# Designing a minibinder for a PqqD family protein

The target is a PqqD family protein from Bacteroidales.

Target sequence: MKVKPGFKLLTVCGEHMVISEGVENINFDNIISMNESAAYLWQHAQSCPSFTIDDLVEWMVQEYDVESSVAAIDCKDIANQWESAGLIEPD

Starting binder: NAFAKAKILKKFFSAIEEKLKDKVKNNPEEYKLFKQEAQEALEEVLPKATPKQQEKILDRLQPHLIKIFLKKIKKQ

Predicted complex (target, then binder):
């Protein structure tokens, strides 16, 4: 899976939001809020040409003191939220 | 250009200040920090679109930024 082009992460006072950049996503009217861990994963995912759930888990366990099995549940949920919000697409 | 973006952002924050004037007056240091962070972030990420498109994006962001400031001052 990969992040669609034209999205940017905005951070203000510790609050993270993804916004649509330019006219490329003219029908995308939503502001997508993210917590700290989701925003951290987003920055890694956006820097890659593609990523998997296992990539998200690896990034999460590198930064947070969490078991891989627990991280996998959260990463799957985060990826599902991104897909439902229209932020990512399949390879 | 930089001058056009600065003018749009100045107008944007003036509108927020008018809408929240009592909250800003009663929380001047919190607002100063909020405005500094928000302005720097917007200058970095606001798209290189036309001024009309930038204003449209800012109109969508305004309620979210207001909520962030109100949340910040409620954490007392």
């Amino acid at each position: 899976m990969k992040v669609k082009p034209g999205f940017k992460l905005l951070t203000v006072c510790g609050e993270h939001m993804v916004i649509s950049e330019g006219v490329e996503n003219i029908n995308f009217d939503n502001i997508i809020s993210m917590n700290e861990s989701a925003a951290y994963l987003w920055q890694h995912a956006q820097s890659c040409p593609s990523f998997t759930i296992d990539d998200l888990v690896e990034w999460m366990v590198q930064e947070y003191d969490v078991e891989s099995s627990v991280a996998a549940i959260d990463c799957k949920d985060i990826a599902n939220q991104w897909e439902s919000a229209g932020l990512i697409e399949p390879d | 250009n930089a001058f056009a973006k600065a003018k749009i952002l100045k107008k944007f924050f003036s509108a927020i200040e008018e809408k929240l004037k009592d909250k800003v007056k009663n929380n001047p240091e919190e607002y100063k920090l909020f405005k500094q962070e928000a302005q720097e972030a917007l200058e970095e990420v606001l798209p290189k679109a036309t001024p009309k498109q930038q204003e449209k994006i800012l109109d969508r962001l305004q309620p979210h930024l207001i909520k962030i400031f109100l949340k910040k001052i409620k954490k007392q």

Every structure and binding effect described here comes from prediction rather than measurement.

## 1. Binder positions 33 and 72

We put glutamate in place of Leu33 and histidine in place of Lys72, and predicted binding is stronger. Position 33 has no lasting target contact either way, and histidine rests on the target's Cys13 as lysine did. Elsewhere, the binder's Glu44 gains a salt bridge to the target's Lys8, while Leu42 and Pro47 lose their contacts. We can't credit either replacement alone, but together they become the running best.

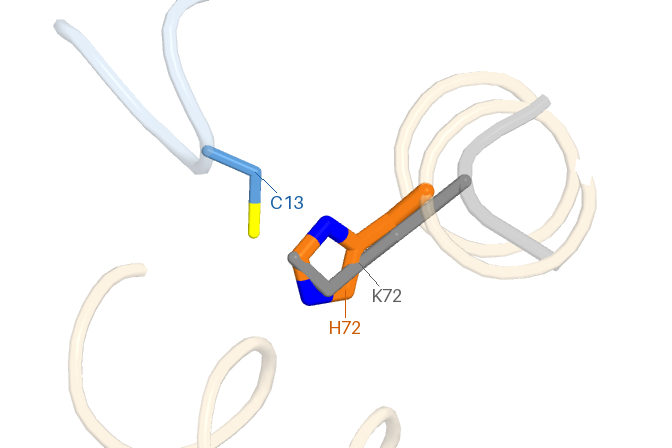
Histidine in place of Lys72 beside Cys13, with the old side chain gray, the new one orange and target residues blue. The close-ups each come from a single predicted structure, whose polar contacts are dashed; a bond that most other predictions lack is treated as absent in the text.

## 2. Binder positions 56, 60, 64 and 72

With leucine in place of Lys56, glycine in place of Arg60, tryptophan in place of His64 and phenylalanine in place of His72, the variant ranks lower. Lys56 had a salt bridge to the target's Asp29, and Arg60 a hydrogen bond to its Phe28 backbone. Both disappear, as does the packing of His64 on the target's Ile31. New contacts with Phe28 apparently don't compensate.

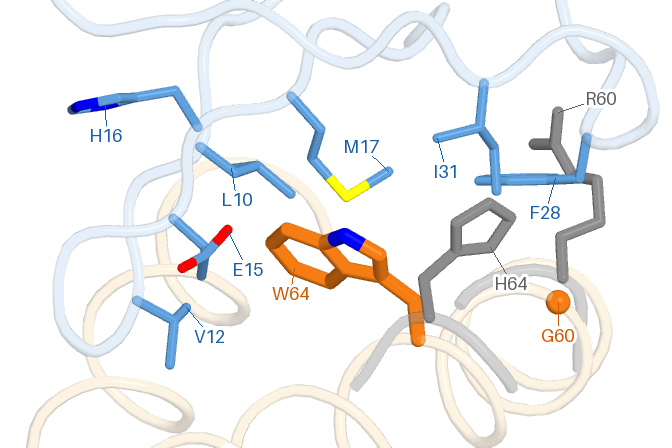
Glycine in place of Arg60 and tryptophan in place of His64, with target residues including Met17, Phe28 and Ile31.

## 3. Binder positions 41 and 64

Glutamine in place of Ala41 and leucine in place of His64 score far below the running best. The old residues sat against the target's Leu10 and Ile31, respectively. The variant has no reliable predicted placement, so we can't trace the damage to either site.

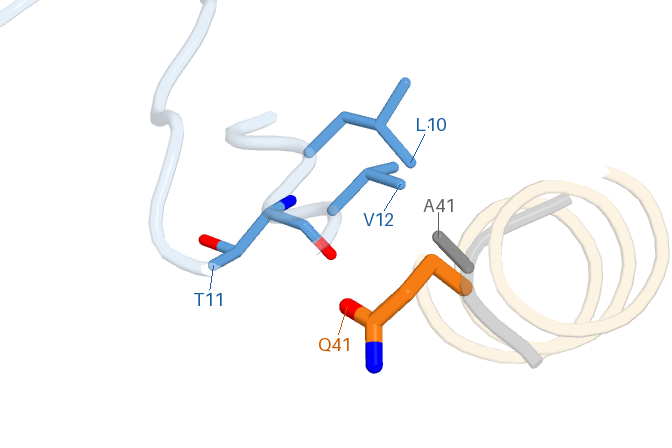
Glutamine in place of Ala41, with the target's Leu10, Thr11 and Val12.

## 4. Binder positions 10, 46, 67 and 72

Now take glutamate in place of Lys10, phenylalanine in place of Leu46, glutamine in place of Lys67 and lysine in place of His72. Predicted binding is essentially unchanged. Phe46 newly reaches the target's Lys8, Ile19 and Glu21, but the binder loses Glu44's salt bridge and some nearby packing, perhaps an even trade. Positions 10 and 67 stay off the interface. We keep the running best.

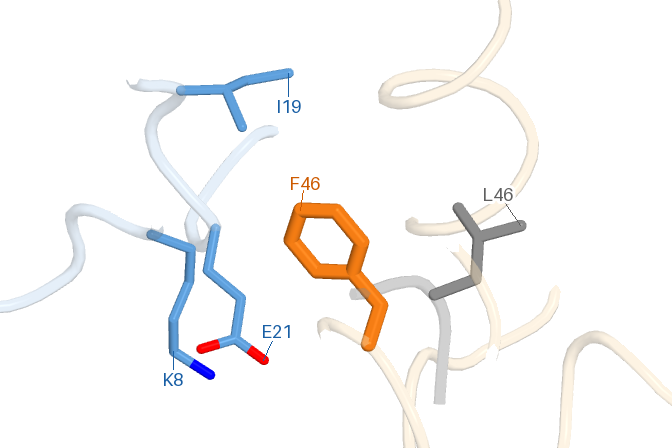
Phenylalanine in place of Leu46, with the target's Lys8, Ile19 and Glu21.

## 5. Binder positions 44, 53, 61 and 68

This variant has methionine in place of Glu44, glutamate in place of Gln53, arginine in place of Leu61 and methionine in place of Ile68. It ranks much lower. Arg61 keeps leucine's contacts with the target's Ile19 and Ile31 and hydrogen-bonds to its Ser20 backbone, but a charge probably suits that greasy patch poorly. The binder also shifts, and its salt bridges to Lys8 and Asp29 are lost.

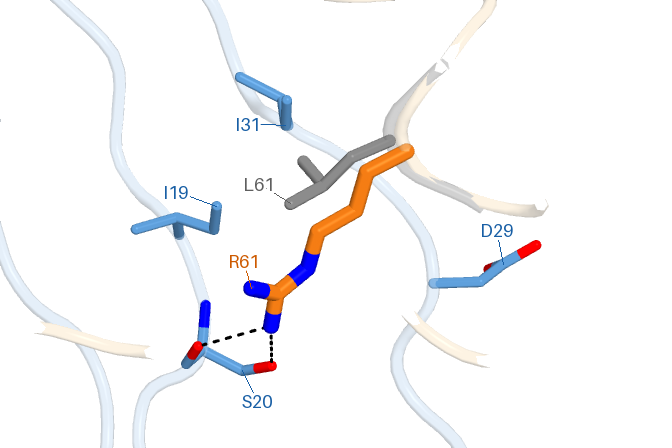
Arginine in place of Leu61 near the target's Ile19, Ser20 and Ile31, with the old binder overlaid on the new pose.

## 6. Binder positions 37, 41, 61 and 68

Next come isoleucine in place of Glu37, leucine in place of Ala41, tyrosine in place of Leu61 and arginine in place of Ile68. Predicted binding is far weaker, with no dependable pose. Glu37 had hydrogen-bonded to the target's Cys13 backbone, which an isoleucine side chain cannot do. Ile68 had covered the target's Val12 and Met17, where a charge may be unwelcome.

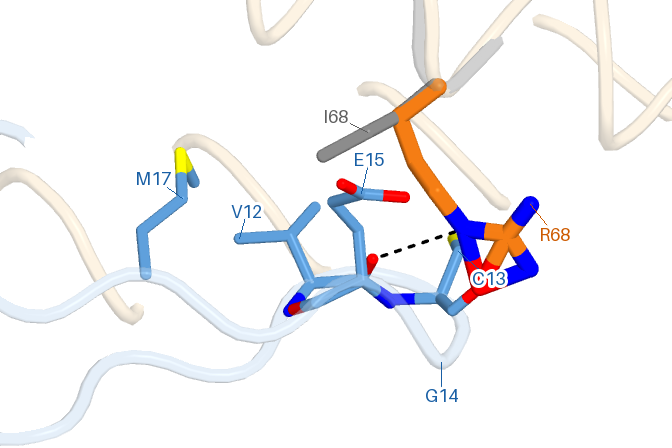
Arginine in place of Ile68, with target residues including Val12, Glu15 and Met17.

## 7. Binder positions 37, 45, 60 and 61

Valine in place of Glu37, threonine in place of Val45, histidine in place of Arg60 and valine in place of Leu61 score well below the running best. The hydrogen bonds to the target's Cys13 and Phe28 backbones go. Thr45 and Val61 only graze the strand residues their predecessors covered. Valine is still hydrophobic, so reach may matter at position 61 too.

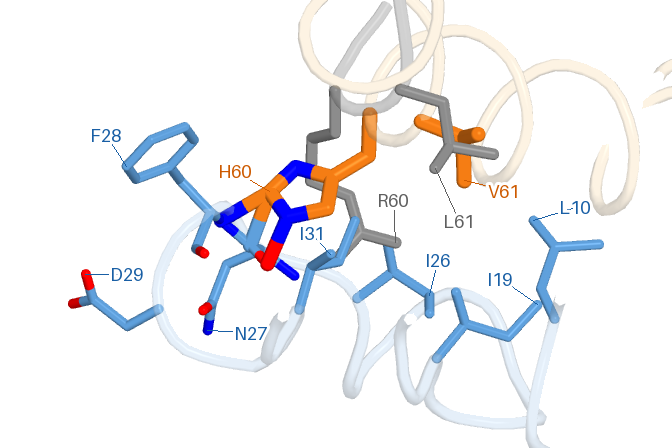
Histidine in place of Arg60 and valine in place of Leu61, with target residues including Ile19, Phe28 and Ile31.

## 8. Binder positions 2, 9, 64 and 72

Here we have leucine in place of Ala2, phenylalanine in place of Leu9, and lysine in place of both His64 and His72. The variant ranks lower. The first two sit in helix 1, off the interface, and the lysines retain the histidines' contacts with the target's Ile31 and Cys13. The visible loss is indirect: the binder's Lys56 no longer pairs with Asp29.

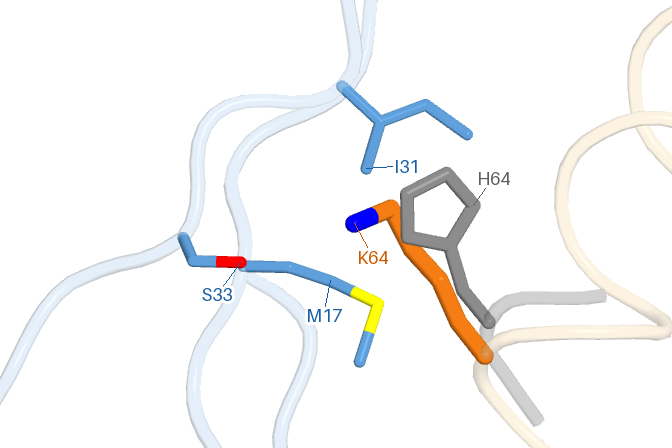
Lysine in place of His64, with the target's Met17, Ile31 and Ser33.

## 9. Binder positions 60 and 61

With glutamate in place of Arg60 and aspartate in place of Leu61, predicted binding is weaker. The binder adopts another pose, and neither acid holds on to the target. Plausibly, the target's Asp29 repels them, and its Ile19 and Ile31 offer a carboxylate no partner.

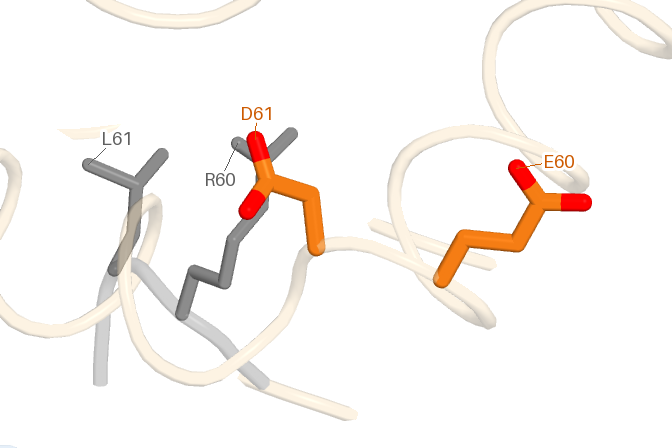
Glutamate in place of Arg60 and aspartate in place of Leu61, with the old binder overlaid on the new pose and no target residue near enough to draw.

## 10. Binder positions 34, 65, 71 and 72

Arginine in place of Phe34, glutamine in place of Leu65, and tyrosine in place of both Lys71 and His72 rank far lower. No trustworthy pose emerges. Phe34 and Leu65 had enclosed the target's Val12, and Lys71 had paired with its Glu15. Giving up that hydrophobic cover along with a salt bridge is a likely cause.

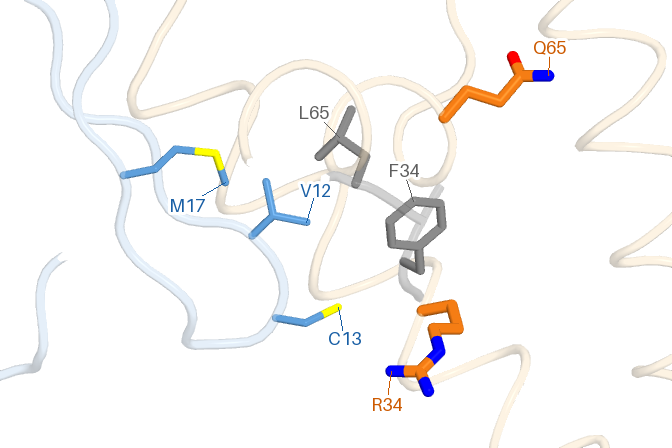
Arginine in place of Phe34 and glutamine in place of Leu65, overlaid on the earlier pose near the target's Val12, Cys13 and Met17.

## 11. Binder positions 34 and 53

Consider leucine in place of Phe34 and methionine in place of Gln53. This variant scores below the running best. Leu34 still meets the target's Val12 and Cys13, and position 53 remains peripheral. But the binder's Glu37, Val45 and Leu61 each lose a packing partner, so the aromatic ring may help seat the helices.

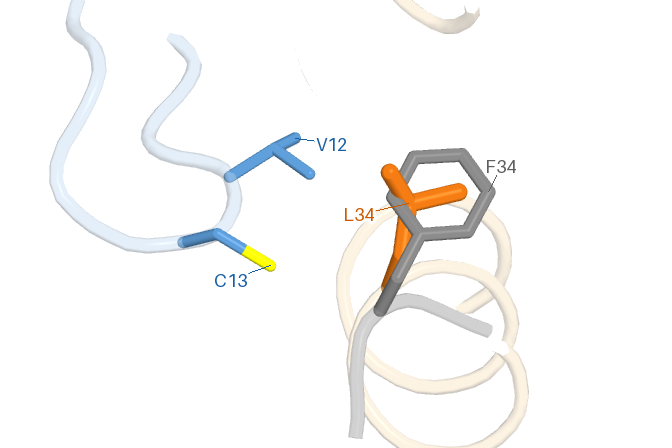
Leucine in place of Phe34, with the target's Val12 and Cys13.

## 12. Binder positions 44 and 61

Tyrosine in place of Glu44 and lysine in place of Leu61 make predicted binding much weaker. Tyr44 touches the target's Lys8 but cannot form the salt bridge. Lys61 hydrogen-bonds to the target's Ser20 while lying across Ile19 and Ile31, again bringing charge to a hydrophobic surface. The binder's Lys56 and Arg60 also let go of Asp29.

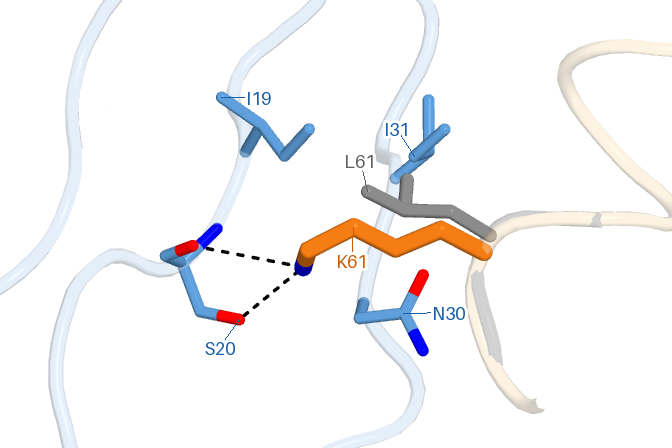
Lysine in place of Leu61 near the target's Ile19, Ser20 and Ile31, with the old binder overlaid on the new pose.

## 13. Binder positions 37 and 65

With glutamine in place of Glu37 and valine in place of Leu65, the variant ranks lower. Glutamine preserves the hydrogen bond to the target's Cys13 backbone, but both positions lose contact with its Val12, and the Lys56 salt bridge goes too. Valine seems too short to stand in for leucine here.

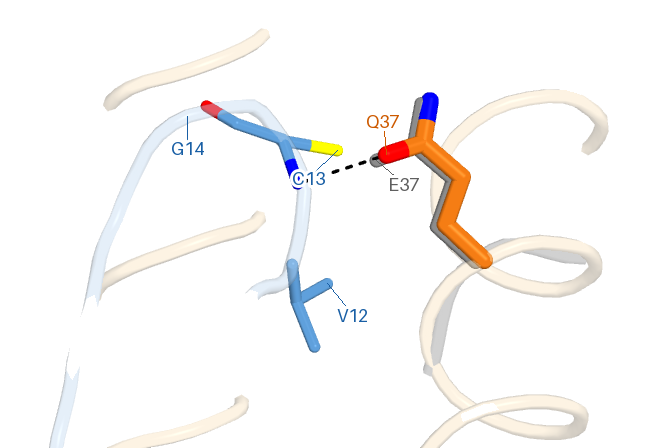
Glutamine in place of Glu37, with the target's Val12, Cys13 and Gly14.

## 14. Binder positions 34 and 41

Methionine in place of Phe34 and valine in place of Ala41 score below the running best. Val41 sits on the target's Leu10 as alanine did, while Met34 keeps Cys13 but loses Val12. Two new hydrogen bonds to the target's backbone elsewhere apparently don't offset the lost packing.

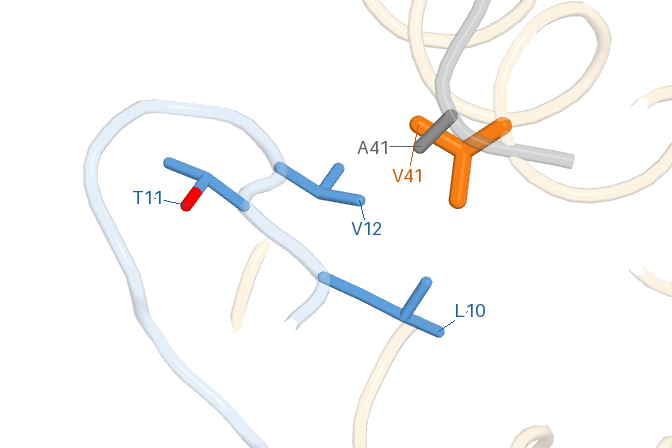
Valine in place of Ala41, with the target's Leu10, Thr11 and Val12.

## 15. Binder positions 40, 41, 49 and 57

We now put serine in place of Glu40, arginine in place of Ala41, methionine in place of Ala49 and leucine in place of Ile57. Predicted binding is stronger. Met49 reaches from a binder loop to the target's Glu21, which alanine didn't touch, and Leu57 settles on its Ile19, which isoleucine only brushed. Ser40 stays off the interface, and Arg41 merely skims the target's Leu10 to Val12. The binder's Leu61 trades Ile19 for Met17. The added packing may explain the gain, though no replacement is tested alone. All four enter the running best.

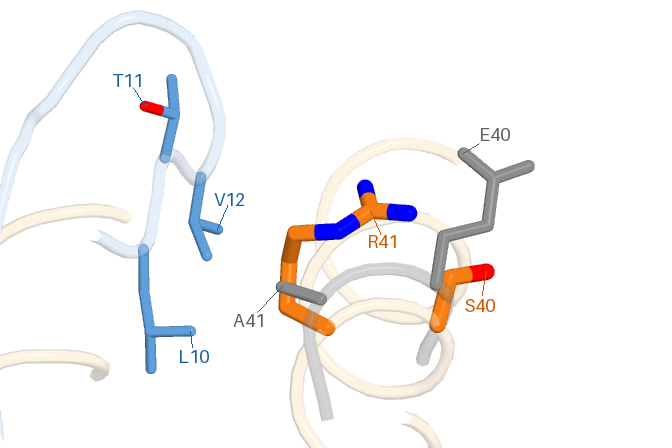
Arginine in place of Ala41 and serine in place of Glu40, with the target's Leu10, Thr11 and Val12.

## 16. Binder positions 37, 41, 49 and 61

Aspartate in place of Glu37, methionine in place of Arg41, phenylalanine in place of Met49 and proline in place of Leu61 rank much lower. Asp37 keeps the hydrogen bond to the target's Cys13, and Met41 and Phe49 find hydrophobic partners. Pro61, however, loses the target's Met17 and Ile31. Proline lacks a backbone amide hydrogen and may well distort helix 3.

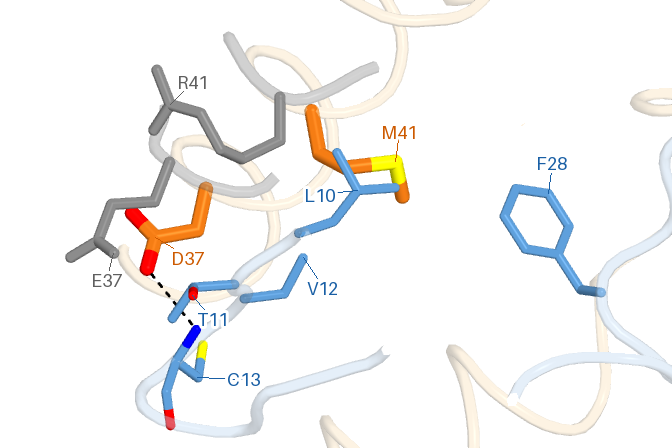
Aspartate in place of Glu37 and methionine in place of Arg41, with target residues including Leu10, Val12, Cys13 and Phe28.

## 17. Binder positions 56 and 64

With tyrosine in place of Lys56 and arginine in place of His64, the variant scores far below the running best. Arg64 adds hydrogen bonds to the target's Ser33 and Ile31 backbone, while Tyr56 touches its Asp29 without a salt bridge. That lost charge pair may matter, but the contacts don't account for so large a drop.

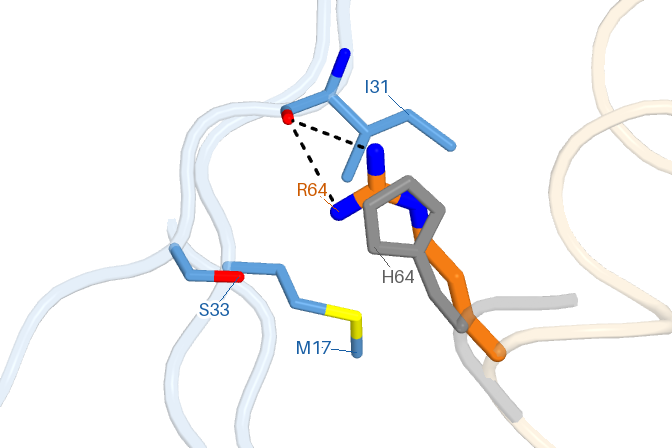
Arginine in place of His64, with the target's Met17, Ile31 and Ser33.

## 18. Binder positions 37 and 44

Leucine in place of Glu37 and phenylalanine in place of Glu44 give far weaker predicted binding. Leu37 rests on the target's Cys13 but cannot hydrogen-bond to its backbone, probably a costly loss. Position 44 only brushes the target's Lys8 before and after, though removing its negative charge may contribute.

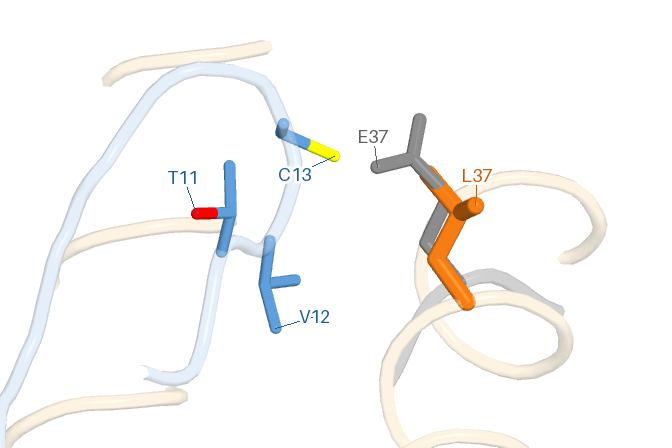
Leucine in place of Glu37, with the target's Thr11, Val12 and Cys13.

## What this target wants from a binder

The best design overall is variant 15. It carries Glu33, Ser40, Arg41, Met49, Leu57 and His72, ranks far higher than the start and has a confidently predicted interface.

Final binder: NAFAKAKILKKFFSAIEEKLKDKVKNNPEEYKEFKQEAQSRLEEVLPKMTPKQQEKLLDRLQPHLIKIFLKHIKKQ

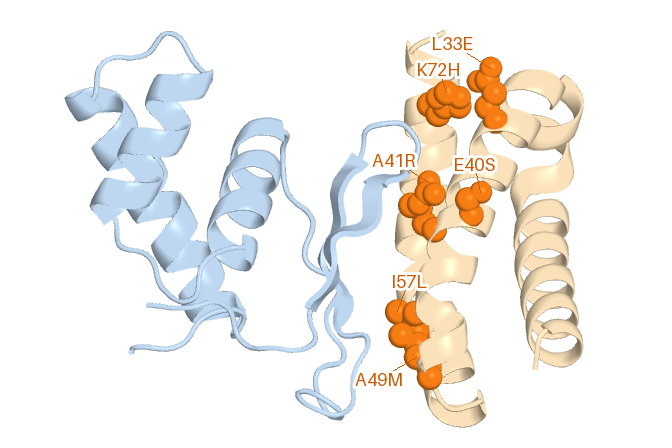
The whole final complex, with the target pale blue, the binder pale orange and side chains that differ from the start as orange spheres.

The predictions favor hydrophobic side chains on helices 2 and 3 covering the target's strands. The binder's Phe34, Ala38, Leu65 and Ile68 surround the target's Val12, while Val45 and Leu57 cover its Ile19, and Leu61 meets its Met17 and Ile31. Histidine at 64 is favored beside Ile31, whereas 72 appears to accept histidine or lysine.

Around that core, they favor matched polar partners. The binder's Glu37 hydrogen-bonds to the target's Cys13 backbone, and Arg60 to its Asp29 backbone. Binder lysines pair with target acids: Lys48 with Glu21, beside Met49; Lys56 with Asp29; and Lys71 and Lys75 with Glu15.

Because the replacements came in groups, the warnings are inferences. The predictions disfavor charge or proline at binder position 61, shorter side chains at 61 and 65, hydrophobic residues at 37 and 44, and giving up Phe34 or Lys56. An extra hydrogen bond does not appear to repay the loss of that packing or charge pairing.